User: The target is an HMA domain-containing protein from Bacillaceae.

Target sequence: MAEKTIYVREAVDGKPIQEIENILNQMNGIERVLIDTDDGEVKIEFDEEKVSTDQIISALKQHEFHL

Starting antibody Fv, numbered sequentially along each chain: VH: QVQLQESGPGLVKPSETLSLTCTVSGGSKISGHQPWGWIRQPPGKGLEWIGSIYGAETTYYNPSLKSRVTISVDTSKNQFSLKMNSMTAADTAVYYCARLDAVLTFKGSTFPTFYVKYWGQGTLVTVSS VL: QSALTQPPSVSGAPGQRVAISCTGSSANVGALQDAHWYQQLPRTAPKLLIYGNRYRHSGVPDRFSGSQSGTSASLVITGLQPEDEADYFCQSGDRESQQNVFGTGTKVTVL

A model of the two together, with the target as the first chain:
Amino acid sequence: MAEKTIYVREAVDGKPIQEIENILNQMNGIERVLIDTDDGEVKIEFDEEKVSTDQIISALKQHEFHL
Amino acid sequence: QVQLQESGPGLVKPSETLSLTCTVSGGSKISGHQPWGWIRQPPGKGLEWIGSIYGAETTYYNPSLKSRVTISVDTSKNQFSLKMNSMTAADTAVYYCARLDAVLTFKGSTFPTFYVKYWGQGTLVTVSS
Amino acid sequence: QSALTQPPSVSGAPGQRVAISCTGSSANVGALQDAHWYQQLPRTAPKLLIYGNRYRHSGVPDRFSGSQSGTSASLVITGLQPEDEADYFCQSGDRESQQNVFGTGTKVTVL
Repeated sequence: MAEKTIYVREAVDGKPIQEIENILNQMNGIERVLIDTDDGEVKIEFDEEKVSTDQIISALKQHEFHL
Repeated sequence: QVQLQESGPGLVKPSETLSLTCTVSGGSKISGHQPWGWIRQPPGKGLEWIGSIYGAETTYYNPSLKSRVTISVDTSKNQFSLKMNSMTAADTAVYYCARLDAVLTFKGSTFPTFYVKYWGQGTLVTVSS
Repeated sequence: QSALTQPPSVSGAPGQRVAISCTGSSANVGALQDAHWYQQLPRTAPKLLIYGNRYRHSGVPDRFSGSQSGTSASLVITGLQPEDEADYFCQSGDRESQQNVFGTGTKVTVL
């Protein structure tokens, strides 16, 4: 089990957050996501045997989020 | 910085309806996807969750209060509201409005977990004849 | 389910360590439901201390820490200060009732 903190510019409003939730919900191995809507901080807890940090970042960038 | 201010009557008669409004200022405007909530605290007692609203229409209510509680959002006024019917003396409490944030879980969960990021100042509502 | 169980009070001298337990069920604290912690100073609104079991809210001193194991969560205050005298509440989601629930509250007294 691993943890990564990223900052997503758009993660300060409910609609972008729902989109992030939908993207990550389709990935195998994501366990928990905590979002701080003050600054777009996104804490991701995941199973590193099932998904990598690079895969998570790529999925968000493919959906036009700014990391 | 987000600021929350409760407004409404401080005194309500038994059997009447309580109507409280929370005005949100100092931050992003209320959108359709932010979670907001109401919590109360009877004098000298603990905190009781009343309910929350997510996505402007999805509500989660305390089951013991569900039959008489409505939470709604007015995005044009940057406000959200609590309506509670059939008030009794047992409902005397400080009522807090709240800005929530969510913990998203992706394993077997159908209920988003919320925590209170920012609390309003609280307003005392007394139910008395 | 009405509330998460906390001790009614704990006390310590300045500089000491105190711990507050929060006991739930498999439907809340232990079932992928996080524990969150709030401090309520006398006659004020509560304030967020810890969210997601262990993350400190901005501005919270690092002498406050949280942890979760099984159906229990714990808030630990090290280096106890006089200003830490307050009521402390845990909170979690409850999957069975589809709501959030607070703990019963703990009064921390600084001797």

All structures and binding effects here are computed predictions, and none is a measurement.

The first trial is VL Y51K+Y55W. Framework residue Y51 rests on target L34, while Y55 in CDR-L2 hydrogen-bonds to target E3 and E45 and packs against E3, L34 and K43. Would this bind any differently from the starting design, our reference?

Expert: No, predicted binding is essentially the same, so the reference stays. K51 keeps L34 and adds salt bridges to target D36 and E41. W55 keeps the packing but loses the E45 hydrogen bond. Gain and loss may cancel.

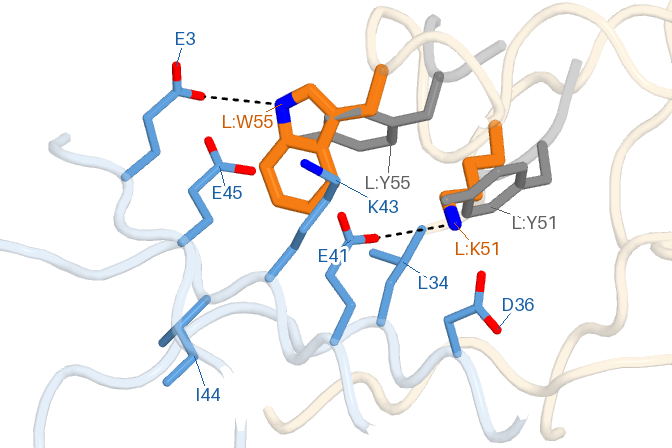
VL Y51K+Y55W near target E3, L34, D36, E41, K43 and E45, with old side chains gray, new ones orange and target residues blue. Each close-up shows one of several predicted models, with close polar atoms joined by dashes; a bond that most other predictions lack is treated as absent in the text.

User: In CDR-L2, the VL G52 backbone hydrogen-bonds to target R32, which VL N53 only grazes. Predict the consequence of G52R+N53G.

Expert: Weaker engagement is predicted, and the variant has no reliable pose from which to read contacts. An arginine beside target R32 might be crowded or repelled, but that is conjecture.

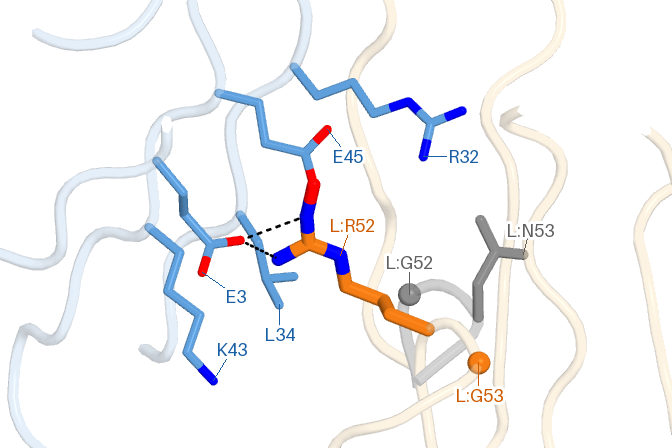
VL G52R+N53G with target E3, R32, L34, K43 and E45.

User: VH H33 in CDR-H1 touches target G14 and hydrogen-bonds to Q18. VH F106 in CDR-H3 lies against target E21, L24, N25, I30 and V33, its backbone bonded to E31. Is H33Y+F106L a stronger binder?

Expert: No, it is predicted to bind about as well, and neither change is kept. Y33 covers target G14, K15 and Q18 without the hydrogen bond, and VH S31 loses its bond to target D13. The smaller L106 no longer reaches E21 or N25. Broader packing at one site may offset narrower packing at the other.

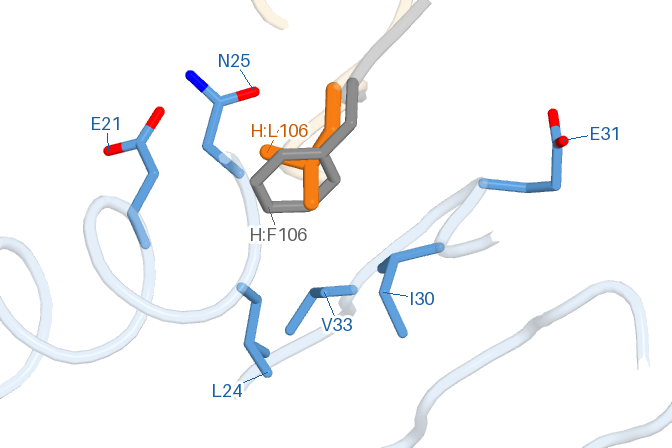
VH F106L with target E21, L24, N25, I30, E31 and V33.

User: Now VH H33Y+P112Y. H33 again starts against target G14 and Q18, and P112 in CDR-H3 has no lasting target contact. Would binding differ?

Expert: Yes, it is predicted to be stronger, and this becomes the reference. Y33 packs on target G14 and K15, while Y112 makes no steady contact. Elsewhere, VH V103 gains target R32, F106 trades E21 for E31, and T110 hydrogen-bonds to N25, though VH L104 loses its packing on V33. CDR-H3 may settle differently, but neither change can be credited alone.

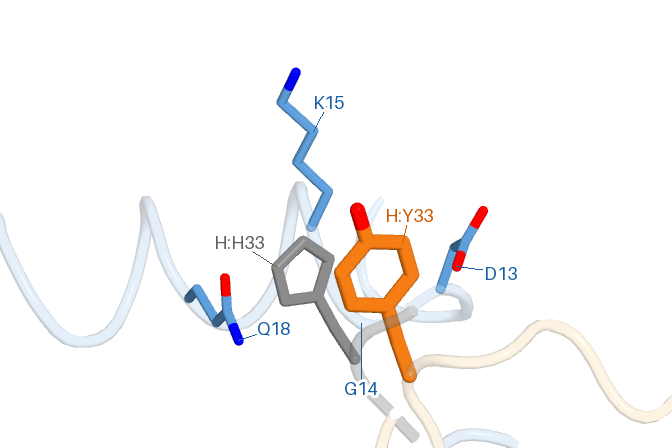
VH H33Y with target D13, G14, K15 and Q18.

User: VH Y115 in CDR-H3 just brushes target I35. What should Y115A do to engagement?

Expert: Probably weaken it, according to the prediction. A115 has no steady contact, VH F106 loses its packing on target E31, and VH T110 loses its bond to N25. These indirect losses suggest that the tyrosine supports the loop's shape.

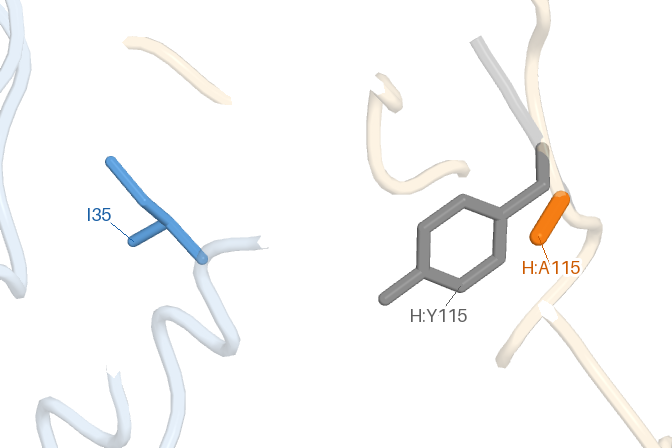
VH Y115A with target I35.

User: VH Y33 sits on target G14 and K15, and VL Y55 on target E3, L34, K43 and E45. Is VH Y33R + VL Y55R a stronger binder?

Expert: No, it is predicted to be weaker. R33 retains only G14. R55 forms salt bridges with E3 and E45 but also sits near positive K43, and VL G52 loses its bond to target R32. A patch of mixed charge may suit a neutral aromatic better, though either change could be responsible.

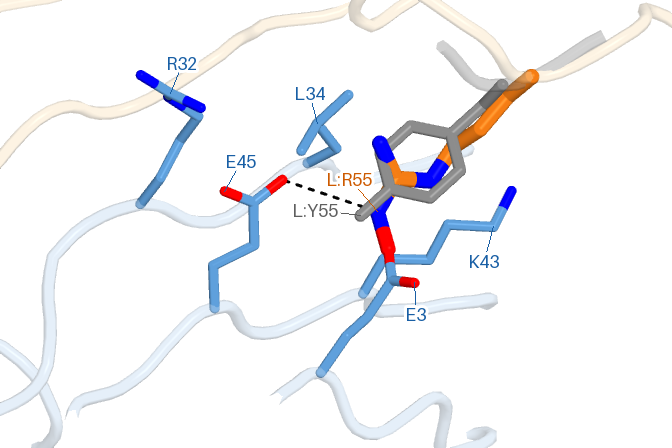
VL Y55R with target E3, R32, L34, K43 and E45.

User: VH R99 in CDR-H3 hydrogen-bonds to target T37 and forms a salt bridge with D38. VL Y55 bonds to target E3 and E45. Would VH R99K + VL Y55L alter binding?

Expert: Yes, predicted binding is far weaker, with no trustworthy pose. Lysine keeps the charge but offers fewer hydrogen-bonding options, and leucine has no hydroxyl for the glutamates. Disturbing both polar sites may be too much.

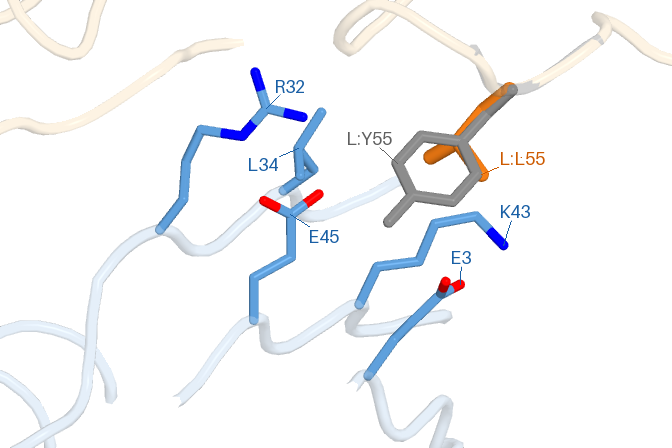
VL Y55L, laid onto the reference pose, with target E3, R32, L34, K43 and E45.

User: VL Y51 now packs against target L34 and K43 and hydrogen-bonds to E41, while VL G52 bonds to target R32. Predict the effect of Y51Q+G52L.

Expert: Engagement is expected to weaken. Q51 hardly reaches L34, L52 only skims R32 and E45, and VH V103 loses target R32. Both variants that add a side chain at VL 52 fare worse, so space may be tight there, although neither isolates that change.

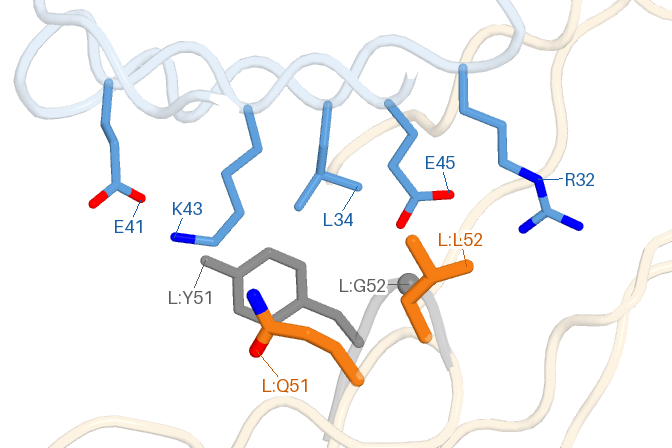
VL Y51Q+G52L with target R32, L34, E41, K43 and E45.

User: VH R99 holds target T37 and D38. VL R54 in CDR-L2 forms salt bridges with target E3 and E45, close to positive R32. Is VH R99Q + VL R54Y a stronger binder?

Expert: No, the prediction is weaker binding. Q99 scarcely touches T37, Y54 keeps just a hydrogen bond to E45, and VL Y55 loses its bond to E3. Removing positive charge opposite two acidic patches is the likely cost.

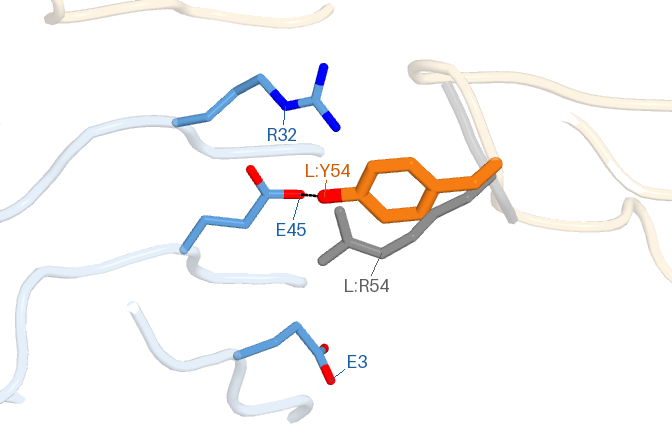
VL R54Y with target E3, R32 and E45.

User: VL Y51 and Y55 both cover target L34 and K43 and bond to nearby glutamates. Would Y51G+Y55D bind any differently?

Expert: Yes, more weakly in the prediction. G51 has no steady contact. D55 keeps some packing and pairs with K43, but sits near negative E41, and VL G52 loses its bond to target R32. One salt bridge apparently cannot replace two rings and their hydrogen bonds.

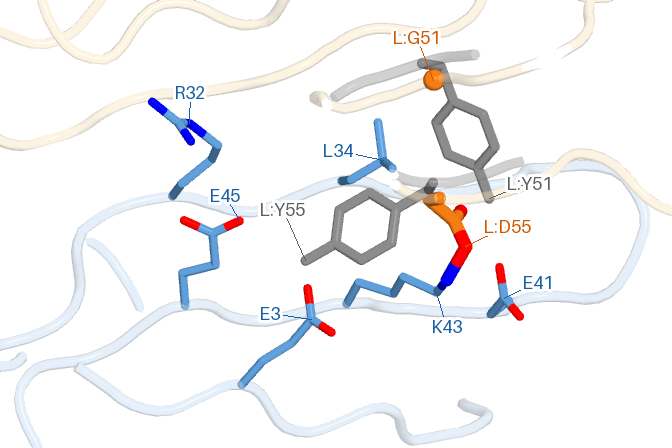
VL Y51G+Y55D with target E3, R32, L34, E41, K43 and E45.

User: VH Y115 lightly touches target I35, as VL N53 does target R32. Predict the consequence of VH Y115V + VL N53W.

Expert: The computed engagement is weaker. V115 has no steady contact, W53 still only grazes R32, and VH Y33 gains target Q18. The contacts explain little, but a supporting role for Y115 would fit both this and Y115A.

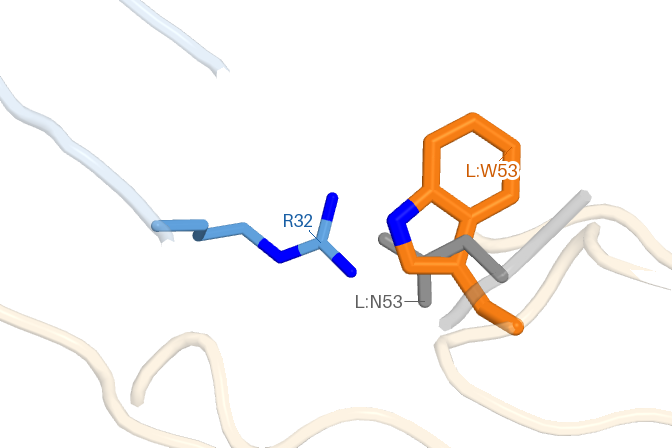
VL N53W with target R32.

User: VH F106 currently packs against target L24, N25, I30, E31 and V33, with a backbone bond to E31. Is F106L alone a stronger binder?

Expert: No, it is predicted to be weaker. Leucine keeps L24, I30 and V33 but loses N25 and E31, including the backbone bond. VH V103 and T110 also lose target R32 and N25, respectively. The larger ring probably fills this site better, and H33Y may have masked that cost in the earlier pairing.

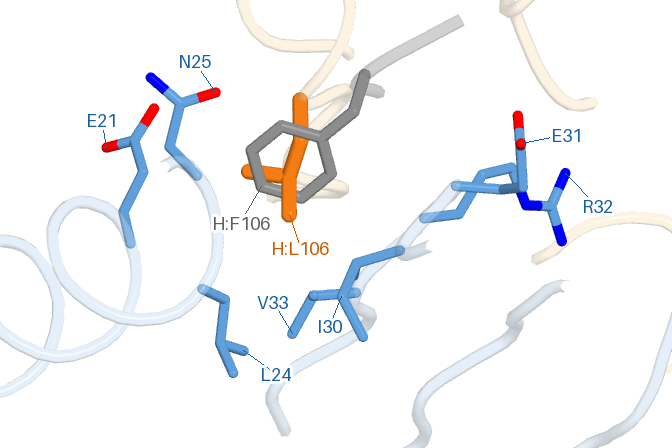
VH F106L with target E21, L24, N25, I30, E31, R32 and V33.

User: VH L104 in CDR-H3 packs on target E21 and pairs its backbone with V33. Would L104I make a difference?

Expert: Yes, predicted binding is stronger, making this the reference. I104 keeps the same contacts, and VH F106 regains E21. Isoleucine branches close to the backbone and favors an extended shape, which may steady the pairing with the target's strand.

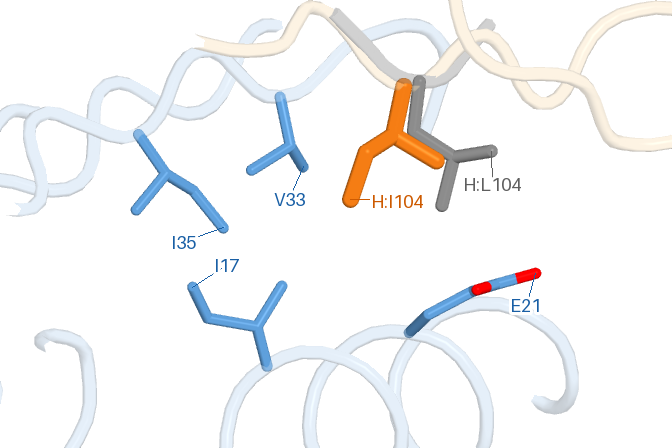
VH L104I with target I17, E21, V33 and I35.

User: VH T105 in CDR-H3 barely reaches target E31 and R32. VL R54 now forms a salt bridge with target E45 and remains near R32. Predict the effect of VH T105I + VL R54K.

Expert: Stronger engagement is predicted, and both changes carry forward. I105 packs against R32, although VL D34 loses its packing there. K54 pairs with target E3 and is no longer close to R32. Added nonpolar contact, reduced repulsion or both could explain it.

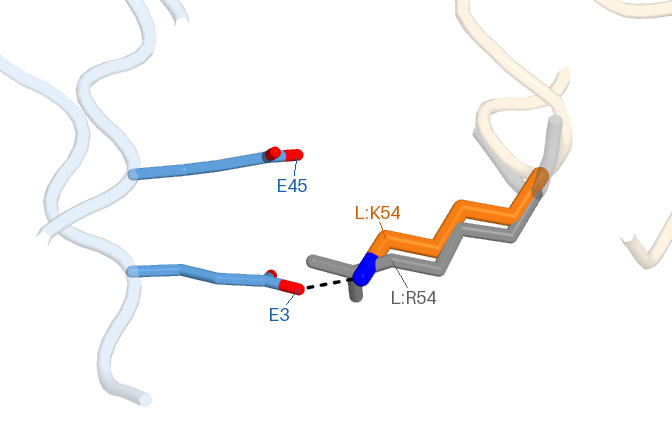
VL R54K with target E3 and E45.

User: In CDR-H3, VH A102 pairs its backbone with target I35. VH I104 does so with V33 and touches E21. Is A102R+I104L a stronger binder?

Expert: No, it is expected to be weaker. R102 gains a salt bridge to target E21 but loses the I35 pairing, while L104 keeps the same contacts. VH S31 and Y33 lose target D13, and VH D101 loses its bond to the T37 backbone. Since I104L undoes an earlier gain, the arginine cannot be blamed alone.

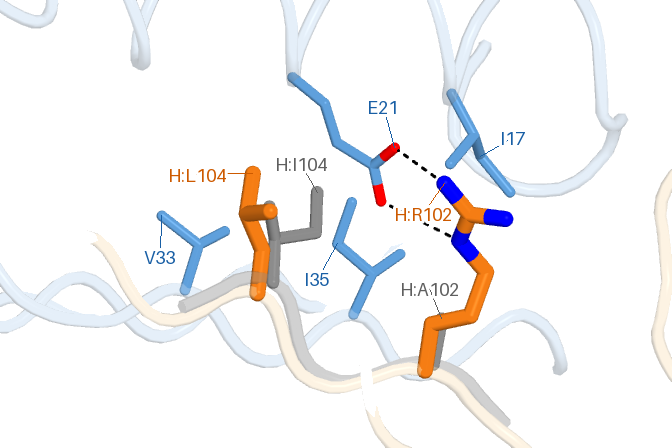
VH A102R+I104L with target I17, E21, V33 and I35.

User: Which design comes out best overall?

Expert: The one with VH H33Y+L104I+T105I+P112Y and VL R54K. It is predicted to bind far better than the start, with moderate confidence in the modelled interface.

Its sequence: VH: QVQLQESGPGLVKPSETLSLTCTVSGGSKISGYQPWGWIRQPPGKGLEWIGSIYGAETTYYNPSLKSRVTISVDTSKNQFSLKMNSMTAADTAVYYCARLDAVIIFKGSTFYTFYVKYWGQGTLVTVSS VL: QSALTQPPSVSGAPGQRVAISCTGSSANVGALQDAHWYQQLPRTAPKLLIYGNKYRHSGVPDRFSGSQSGTSASLVITGLQPEDEADYFCQSGDRESQQNVFGTGTKVTVL

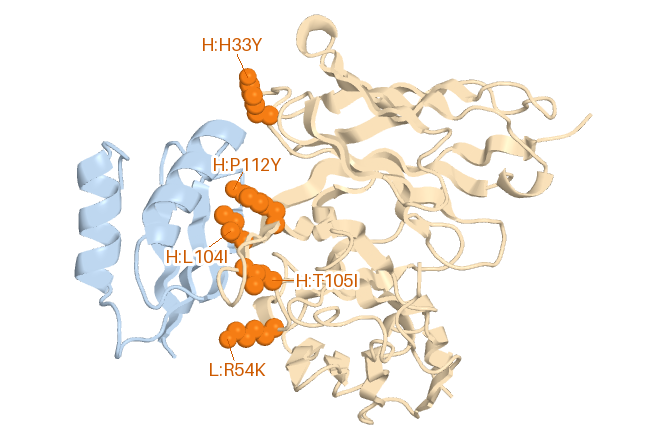
The final complex, with the target pale blue, the binder pale orange and side chains that differ from the start as orange spheres.

User: What does this target want from a binder?

Expert: The predictions favor an extended CDR-H3 whose backbone at VH 102, 104 and 106 pairs with target I35, V33 and E31. Single changes support isoleucine at VH 104, phenylalanine at VH 106 against target L24, I30 and V33, and tyrosine at VH 115, probably to support the loop.

Paired changes, less decisively, favor VH I105 on target R32, VH Y33 on target G14 and K15, and VH Y112, which ends up against target E21. Acidic patches suit positive partners: VH R99 and the untested K117 near target D36 and D38, and VL K54 at target E3. Around target L34 and K43, the predictions favor an aromatic hydrogen-bond donor at VL 55 and a side chain at VL 51 that can reach both L34 and E41.

They argue against shrinking VH 106 or 115, adding bulk at VL 52, replacing VH R99, and giving up rings or backbone pairing for a new salt bridge.